The starting design is a 68-residue minibinder modelled against the protein kinase domain of human 2-5A-dependent ribonuclease. Its first and third helices lie across strands and loops of the target, covering a hydrophobic patch bordered by charged side chains. All structures and effects on binding described here come from prediction, and are plausible estimates rather than measurements.

Target sequence: IDEKYKIADTSEGGIYLGFYEKQEVAVKTFCEGSPRAQREVSCLQSSRENSHLVTFYGSESHRGHLFVCVTLCEQTLEACLDVHRGEDVENEEDEFARNVLSSIFKAVQELHLSCGYTHQDLQPQNILIDSKKAAHLADFDKSIKWAGDPQEVKRDLEDLGRLVLYVVKKGSISFEDLKAQSNEEVVQLSPDEETKDLIHRLFHPGEHVRDCLSDLLGHPFF

Starting binder sequence: GLEEALDRLWSVYQEVQQRVKENGGKDTEEIEKEALEAIDNISSDDPRFERLRNVFRNAVRRYLKIFS

The two are predicted to dock like this:
Amino acid sequence: IDEKYKIADTSEGGIYLGFYEKQEVAVKTFCEGSPRAQREVSCLQSSRENSHLVTFYGSESHRGHLFVCVTLCEQTLEACLDVHRGEDVENEEDEFARNVLSSIFKAVQELHLSCGYTHQDLQPQNILIDSKKAAHLADFDKSIKWAGDPQEVKRDLEDLGRLVLYVVKKGSISFEDLKAQSNEEVVQLSPDEETKDLIHRLFHPGEHVRDCLSDLLGHPFF
Amino acid sequence: GLEEALDRLWSVYQEVQQRVKENGGKDTEEIEKEALEAIDNISSDDPRFERLRNVFRNAVRRYLKIFS
């Protein structure tokens, strides 16, 4: 793979624009054999066709590096909402928020139930938005194959509650600031009772933690 | 063709990186404005190009955000 068209730096190399069978792809590089590379590929291989995860095109080893080819994405949730305060389209963005959050919930549900993984790093820059405003999960180098620890699911749900508030507030509160807040503080920052209840329920998923998102897709927020 | 247009997009991004290194991370707003304007002036009739243009717009913004 050519060093040409590097579009981002990572801790183990970078992300490159590439082509796989004439399809434009993102090529994420790793040191061969690294734990991050193993987690990324294992999680991507568990996905199915037409999933809410980025598409896995394949991987290739070359000269001690692993090159992982996935969907090329031009826009993250962070970039999509990285407009400054004073956004003039706030009313039009209410329907956007509901649609994108519904898509994010479905994506995490697919990861949890169909793939059997938890993400462990749900943040706006790891959520990709396609031209139809559907969300796709990316960046699985911290993912964990779930073996029954409810706290791994709860960590994803806590990130989702912060993502709800992040999207509803149109990125006006940084995700890093929301991560620094307690669960109670995040609930209290909610702008209305519907949002507050949705976030509260994400933080209190009950005994069957992986059923939470199925129930909440029917919440009045949506 | 597409490869020529991509090479131009890539060249704009490389110039941003070099200007930031030369300026010690100063004048990032001006560098961004000029880079995005240059990116907007590159054209291709390939149907994939608008997506690829956006990839480089976002690469420029991401790189410069490190210094803001």

On binder helix 1, Leu6 rests against target Tyr5 and Phe19, Asp7 bonds to target Lys4 and Tyr5, and Trp10 lies along target Lys4 to Lys6. On helix 3, Leu52, Val55 and Phe56 together cover target Ile7, Leu17 and Leu72, while Arg48, Arg51 and Lys65 face acidic target residues. Each mutant is compared with the parent sequence, meaning the best design up to that point.

The mutant L6V/R51Y/V55M is predicted to weaken binding greatly. It cannot be placed reliably on the target, so its contacts are unknown. Tyrosine cannot reproduce the salt bridges from binder Arg51 to target Glu24 and Glu74, and valine has less reach than Leu6, but the loss cannot be assigned to any one replacement.

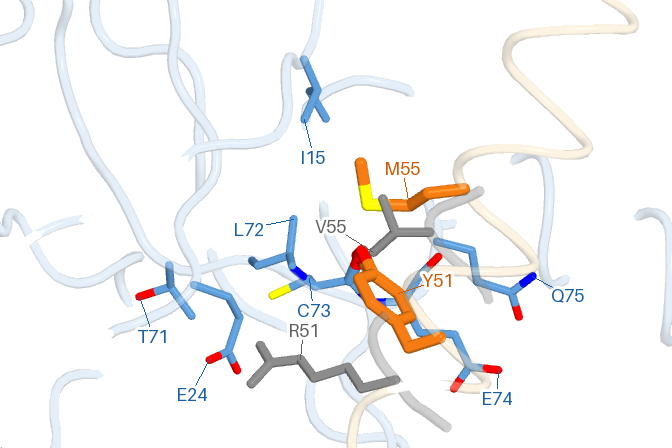
R51Y and V55M near target Glu24, Leu72 and Glu74, with old side chains in gray, new ones in orange and target residues in blue. Only one of the repeated predictions is pictured each time, with dashes for its possible hydrogen bonds; only those that persist from model to model count as bonds in the text.

L6Y/W10Y/L52R scores below the parent sequence, and its placement is also uncertain. One possible cause is the charge introduced where binder Leu52 meets target Leu17, although either new tyrosine could contribute.

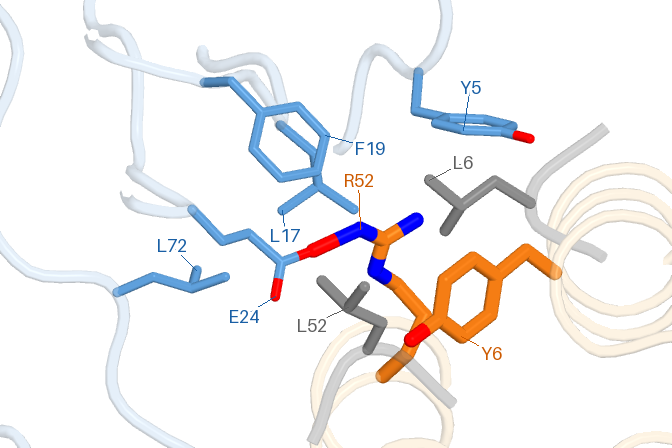
L52R and L6Y with target Tyr5, Leu17, Phe19 and Glu24.

R48Q/L52D/A59F is predicted to be strongly deleterious. No dependable binding geometry emerges. In the parent, binder Arg48 and Leu52 both touch target Glu24, so removing a positive charge and adding a negative one plausibly creates repulsion.

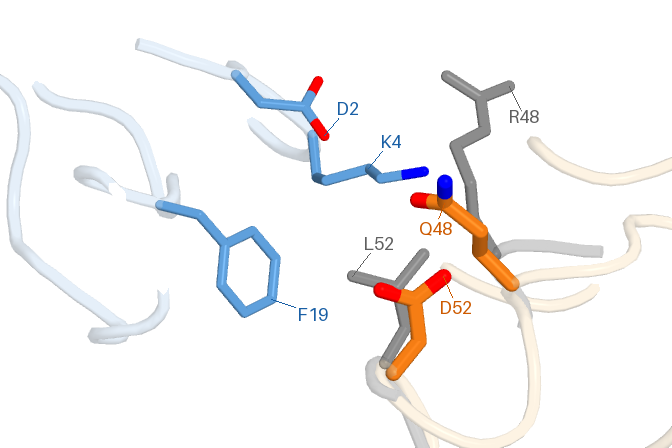
L52D and R48Q, with the old binder superimposed on the new pose, and target Asp2, Lys4 and Phe19.

W10F/S44D is predicted to improve binding. Binder Phe10 keeps the contacts with target Tyr5 and Lys6 but leaves Lys4, which gains a salt bridge to binder Glu3. Position 44 lies in a binder loop with no persistent target contact before or after. The smaller ring may fit better, though its effect is not isolated. Both replacements are carried forward.

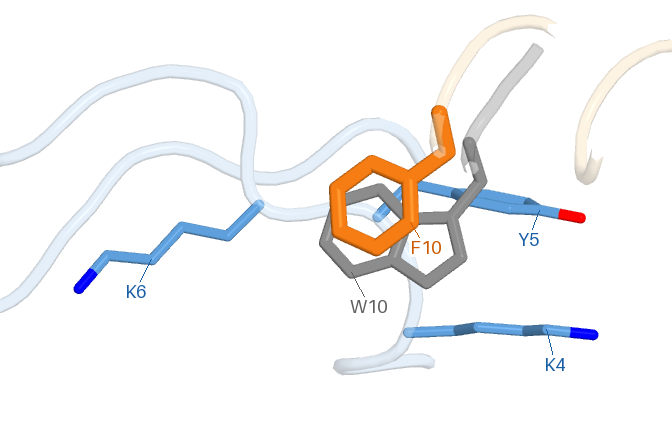
W10F beside target Lys4, Tyr5 and Lys6.

Y13F/N58G is predicted to be neutral and is not retained. Binder Phe13 still touches target Ile7 but lacks the hydroxyl that bonded to its backbone, and Gly58 gives up the hydrogen bond to the backbone of target Glu74. These bonds appear dispensable here, perhaps because water can satisfy the same groups.

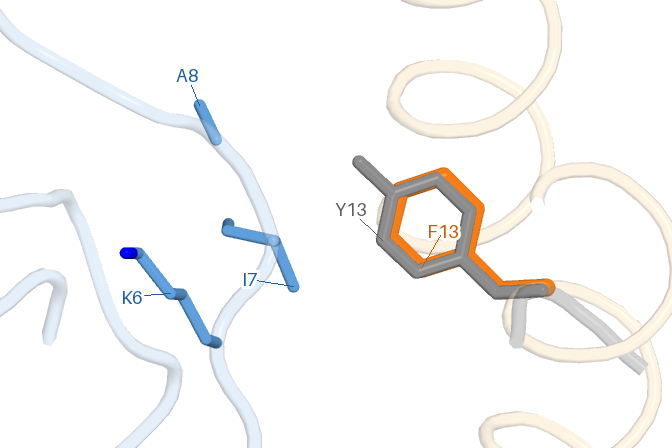
Y13F beside target Lys6, Ile7 and Ala8.

F10D/N54K/R62L ranks lower than the parent sequence. Binder Asp10 reaches target Tyr5 but not Lys6, while binder Tyr13 and Phe56 lose hold of target Ile7. Lys54 stays against target Glu74, and position 62 remains marginal. Loss of aromatic packing is a plausible cause, which a new salt bridge from binder Arg61 to target Asp82 does not offset.

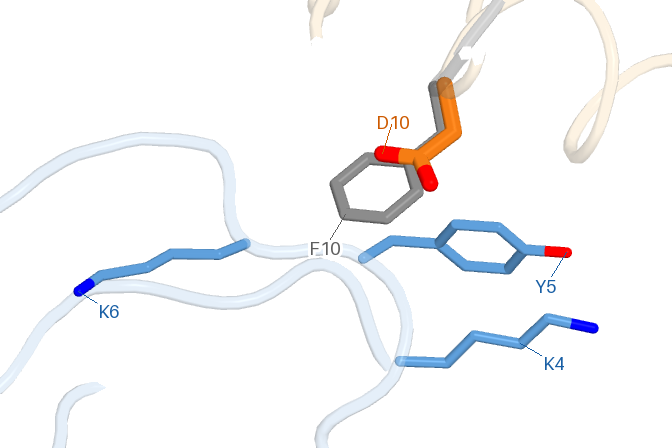
F10D beside target Lys4, Tyr5 and Lys6.

R48D/K65Y is predicted to impair binding. Binder Arg48 had bonded to the backbone of target Lys22, whereas Asp48 puts a like charge next to target Glu24. Tyr65 forfeits the salt bridge to target Glu78, and helix 1 loses its salt bridges to target Lys4. Both replacements probably match this acidic surface less well.

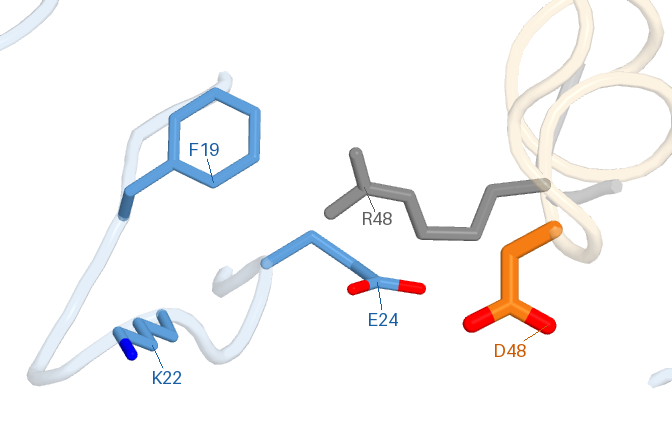
R48D with target Phe19, Lys22 and Glu24.

F10V/R48D scores far below the parent sequence. The complex is too uncertain for its contacts to be read. The result is consistent with the other mutants that remove the ring at binder position 10 or place an acid at 48, but does not separate the two effects.

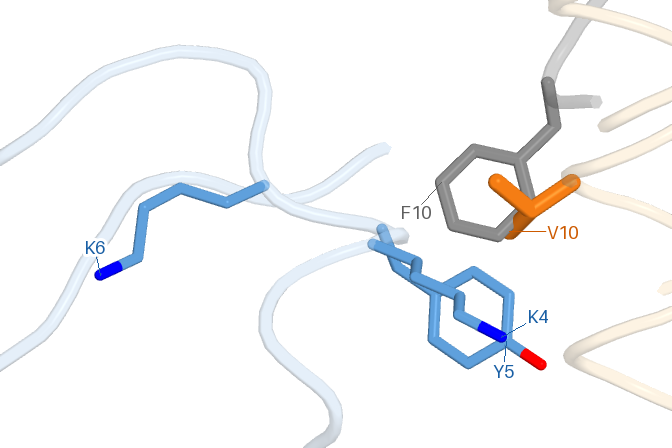
F10V with target Lys4, Tyr5 and Lys6.

N58H ranks about level with the parent sequence, which is kept. Binder His58 exchanges the hydrogen bond to the target Glu74 backbone for contact with target Gln75, Thr76 and Ala79. Binder Arg51 meanwhile shifts a hydrogen bond from target Leu72 to Ser131. These exchanges seem roughly to cancel.

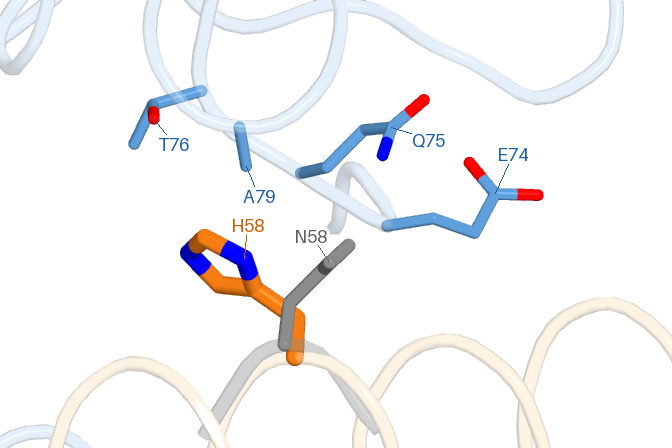
N58H among target Glu74, Gln75, Thr76 and Ala79.

R51H/N54R/I66L is predicted to be beneficial. Binder His51 gives up arginine's salt bridges but nestles among target Glu24, Leu72, Glu74 and Ser131, hydrogen bonding to Glu24 and the Leu72 backbone. Binder Arg54 now supplies a salt bridge to Glu74, which asparagine only touched, and Leu66 stays off the interface. On helix 1, Leu2 gains contact with target Phe19 and Leu6 with target Leu17. Positions 51 and 54 may thus divide packing and charge pairing between them, although neither is tested alone. All three replacements enter the parent sequence.

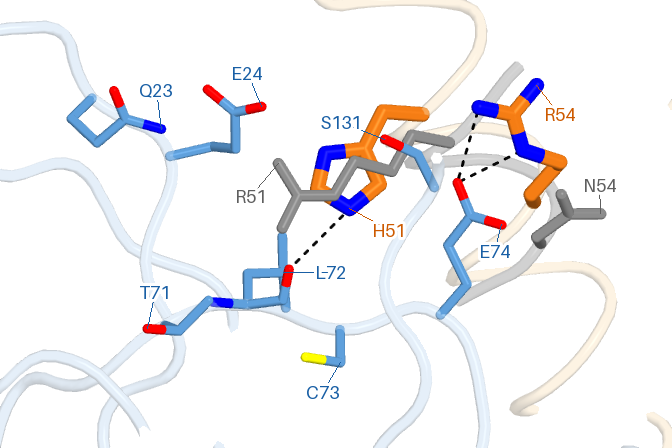
R51H and N54R with target Glu24, Leu72, Glu74 and Ser131.

F10R/H51R/R54N ranks much lower. Binder Arg10 retains only target Tyr5 and brings positive charge to a site flanked by target Lys4 and Lys6. The two reversions leave neither position 51 nor 54 with a salt bridge to target Glu74. Both regions probably contribute.

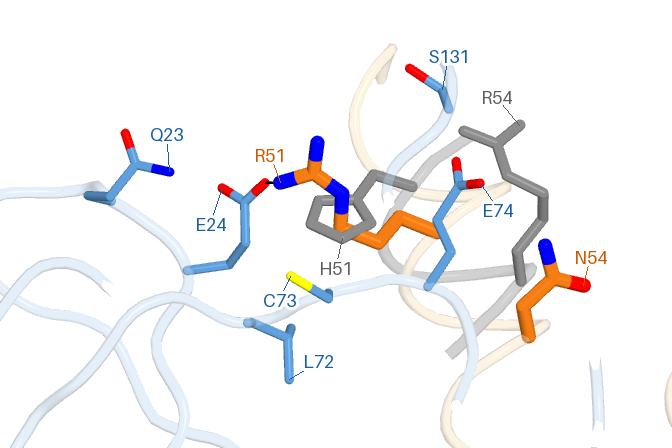
H51R and R54N with target Glu24, Leu72, Glu74 and Ser131.

D7W/F56W/R61I is predicted to impair binding severely. Binder Trp7 lies against target Tyr5 but loses aspartate's hydrogen bond to it and the salt bridge to target Lys4. Trp56 adds target Tyr5 to its contacts with Ile7 and Leu17, while Ile61 loses a glancing contact with target Val83. The added bulk apparently fails to make up for the lost polar pairing, and may itself crowd the interface.

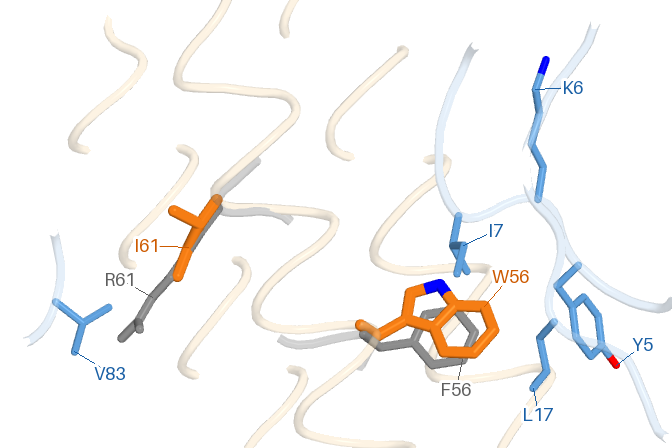
F56W and R61I with target Tyr5, Ile7, Leu17 and Val83.

N58K/A59F/K65N scores far below the parent sequence. Binder Phe59 presses on target Ile7 while Phe56 loses that contact, suggesting competition for the same space. Lys58 bonds to the backbone of target Cys73 in place of Glu74, and Asn65 trades a salt bridge with target Asp82 for a hydrogen bond to target Arg85. Any of these changes could be responsible.

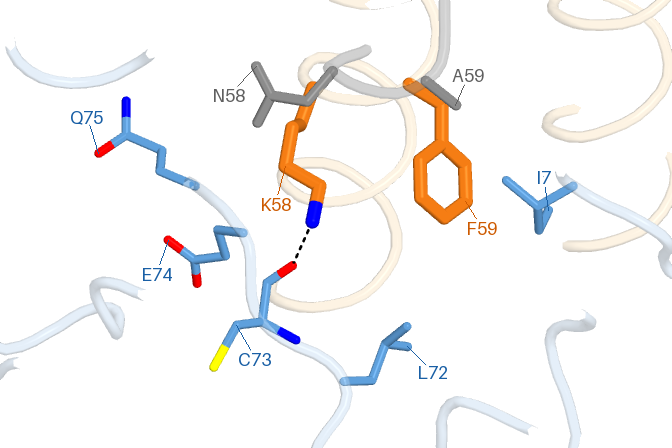
N58K and A59F with target Ile7, Cys73, Glu74 and Gln75.

L52A is predicted to be neutral and is not adopted. Leucine contacted target Leu17 and Glu24, whereas alanine only grazes Leu17. Binder Arg48 gains contact with target Phe19 and Lys22, which may compensate. Position 52 therefore seems to tolerate a small side chain, though both mutants with a charge there rank lower.

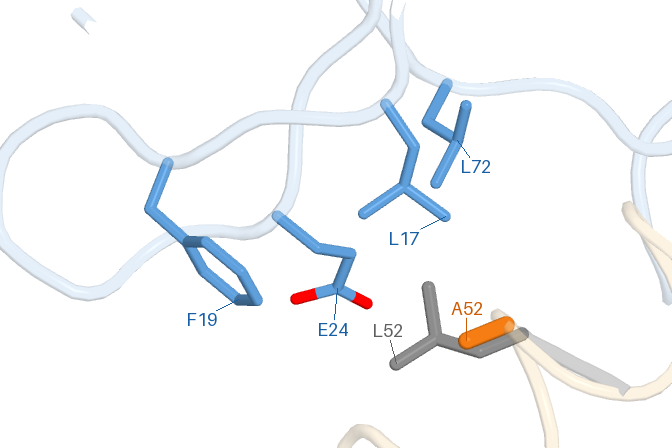
L52A with target Leu17, Phe19, Glu24 and Leu72.

L6K is predicted to be highly deleterious, and no reliable arrangement of the complex is found. Binder Leu6 sits among target Tyr5, Leu17 and Phe19, where lysine would presumably bury an unpaired charge. As a single replacement, this identifies position 6 as sensitive.

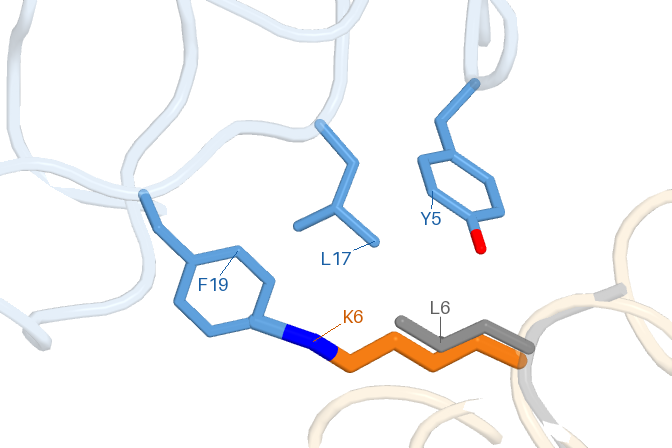
L6K with target Tyr5, Leu17 and Phe19.

Y63E scores about the same as the parent sequence and is not carried forward. Neither side chain at binder position 63 engages the target consistently, which fits the lack of effect.

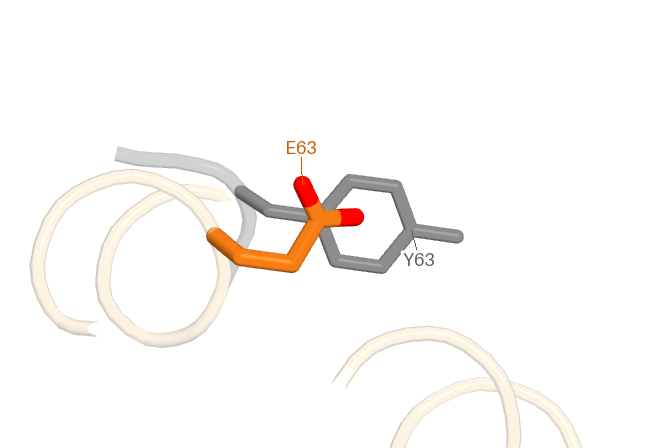
Y63E, with no target residue near enough to be drawn.

R62A is predicted to strengthen binding and is retained. Binder Arg62 had bonded to the backbone of target Ile7, whereas alanine makes no lasting target contact. The contacts do not explain the gain.

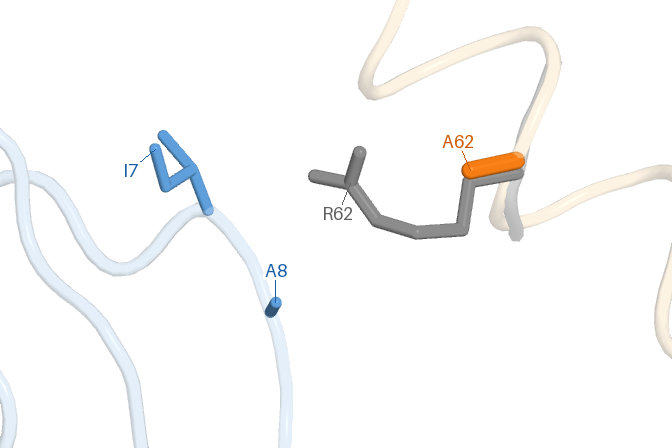
R62A near target Ile7 and Ala8.

The best design overall carries W10F, S44D, R51H, N54R, R62A and I66L. It ranks far higher than the starting design, and its interface is predicted with moderate confidence.

Final binder sequence: GLEEALDRLFSVYQEVQQRVKENGGKDTEEIEKEALEAIDNISDDDPRFEHLRRVFRNAVRAYLKLFS

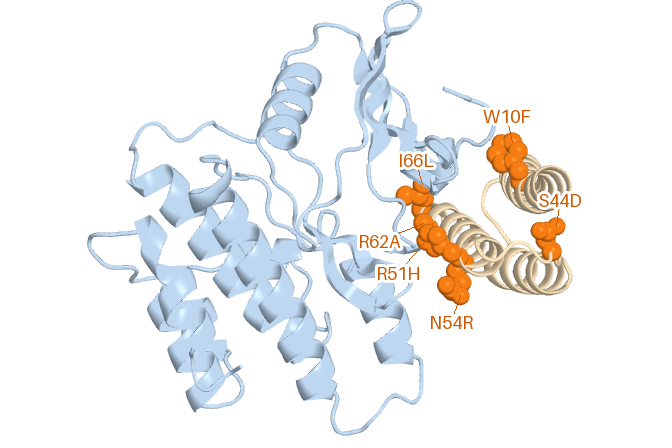
The whole final complex, with the target in pale blue, the binder in pale orange and side chains that differ from the start as orange spheres.

Against this target, the predictions favor a hydrophobic centre, with binder Leu6 on target Tyr5, Leu17 and Phe19, Phe56 on target Ile7 and Leu17, Val55 on target Leu72, and Phe10 along target Tyr5 and Lys6. Around it they favor complementary polar groups: binder Glu3 and Asp7 toward target Lys4, Arg48 near target Lys22 and Glu24, His51 with Arg54 at target Glu24 and Glu74, and Lys65 toward target Asp82. Alanine is preferred to arginine at binder position 62, while positions 13, 52, 58 and 63 tolerate some change.

The clearest feature to avoid is lysine at binder position 6. On the less direct evidence of combined replacements, the predictions also disfavor a non-aromatic residue at 10, an acid at 48, a charge at 52, tryptophans at 7 and 56, phenylalanine at 59 and loss of the positive charge at 65.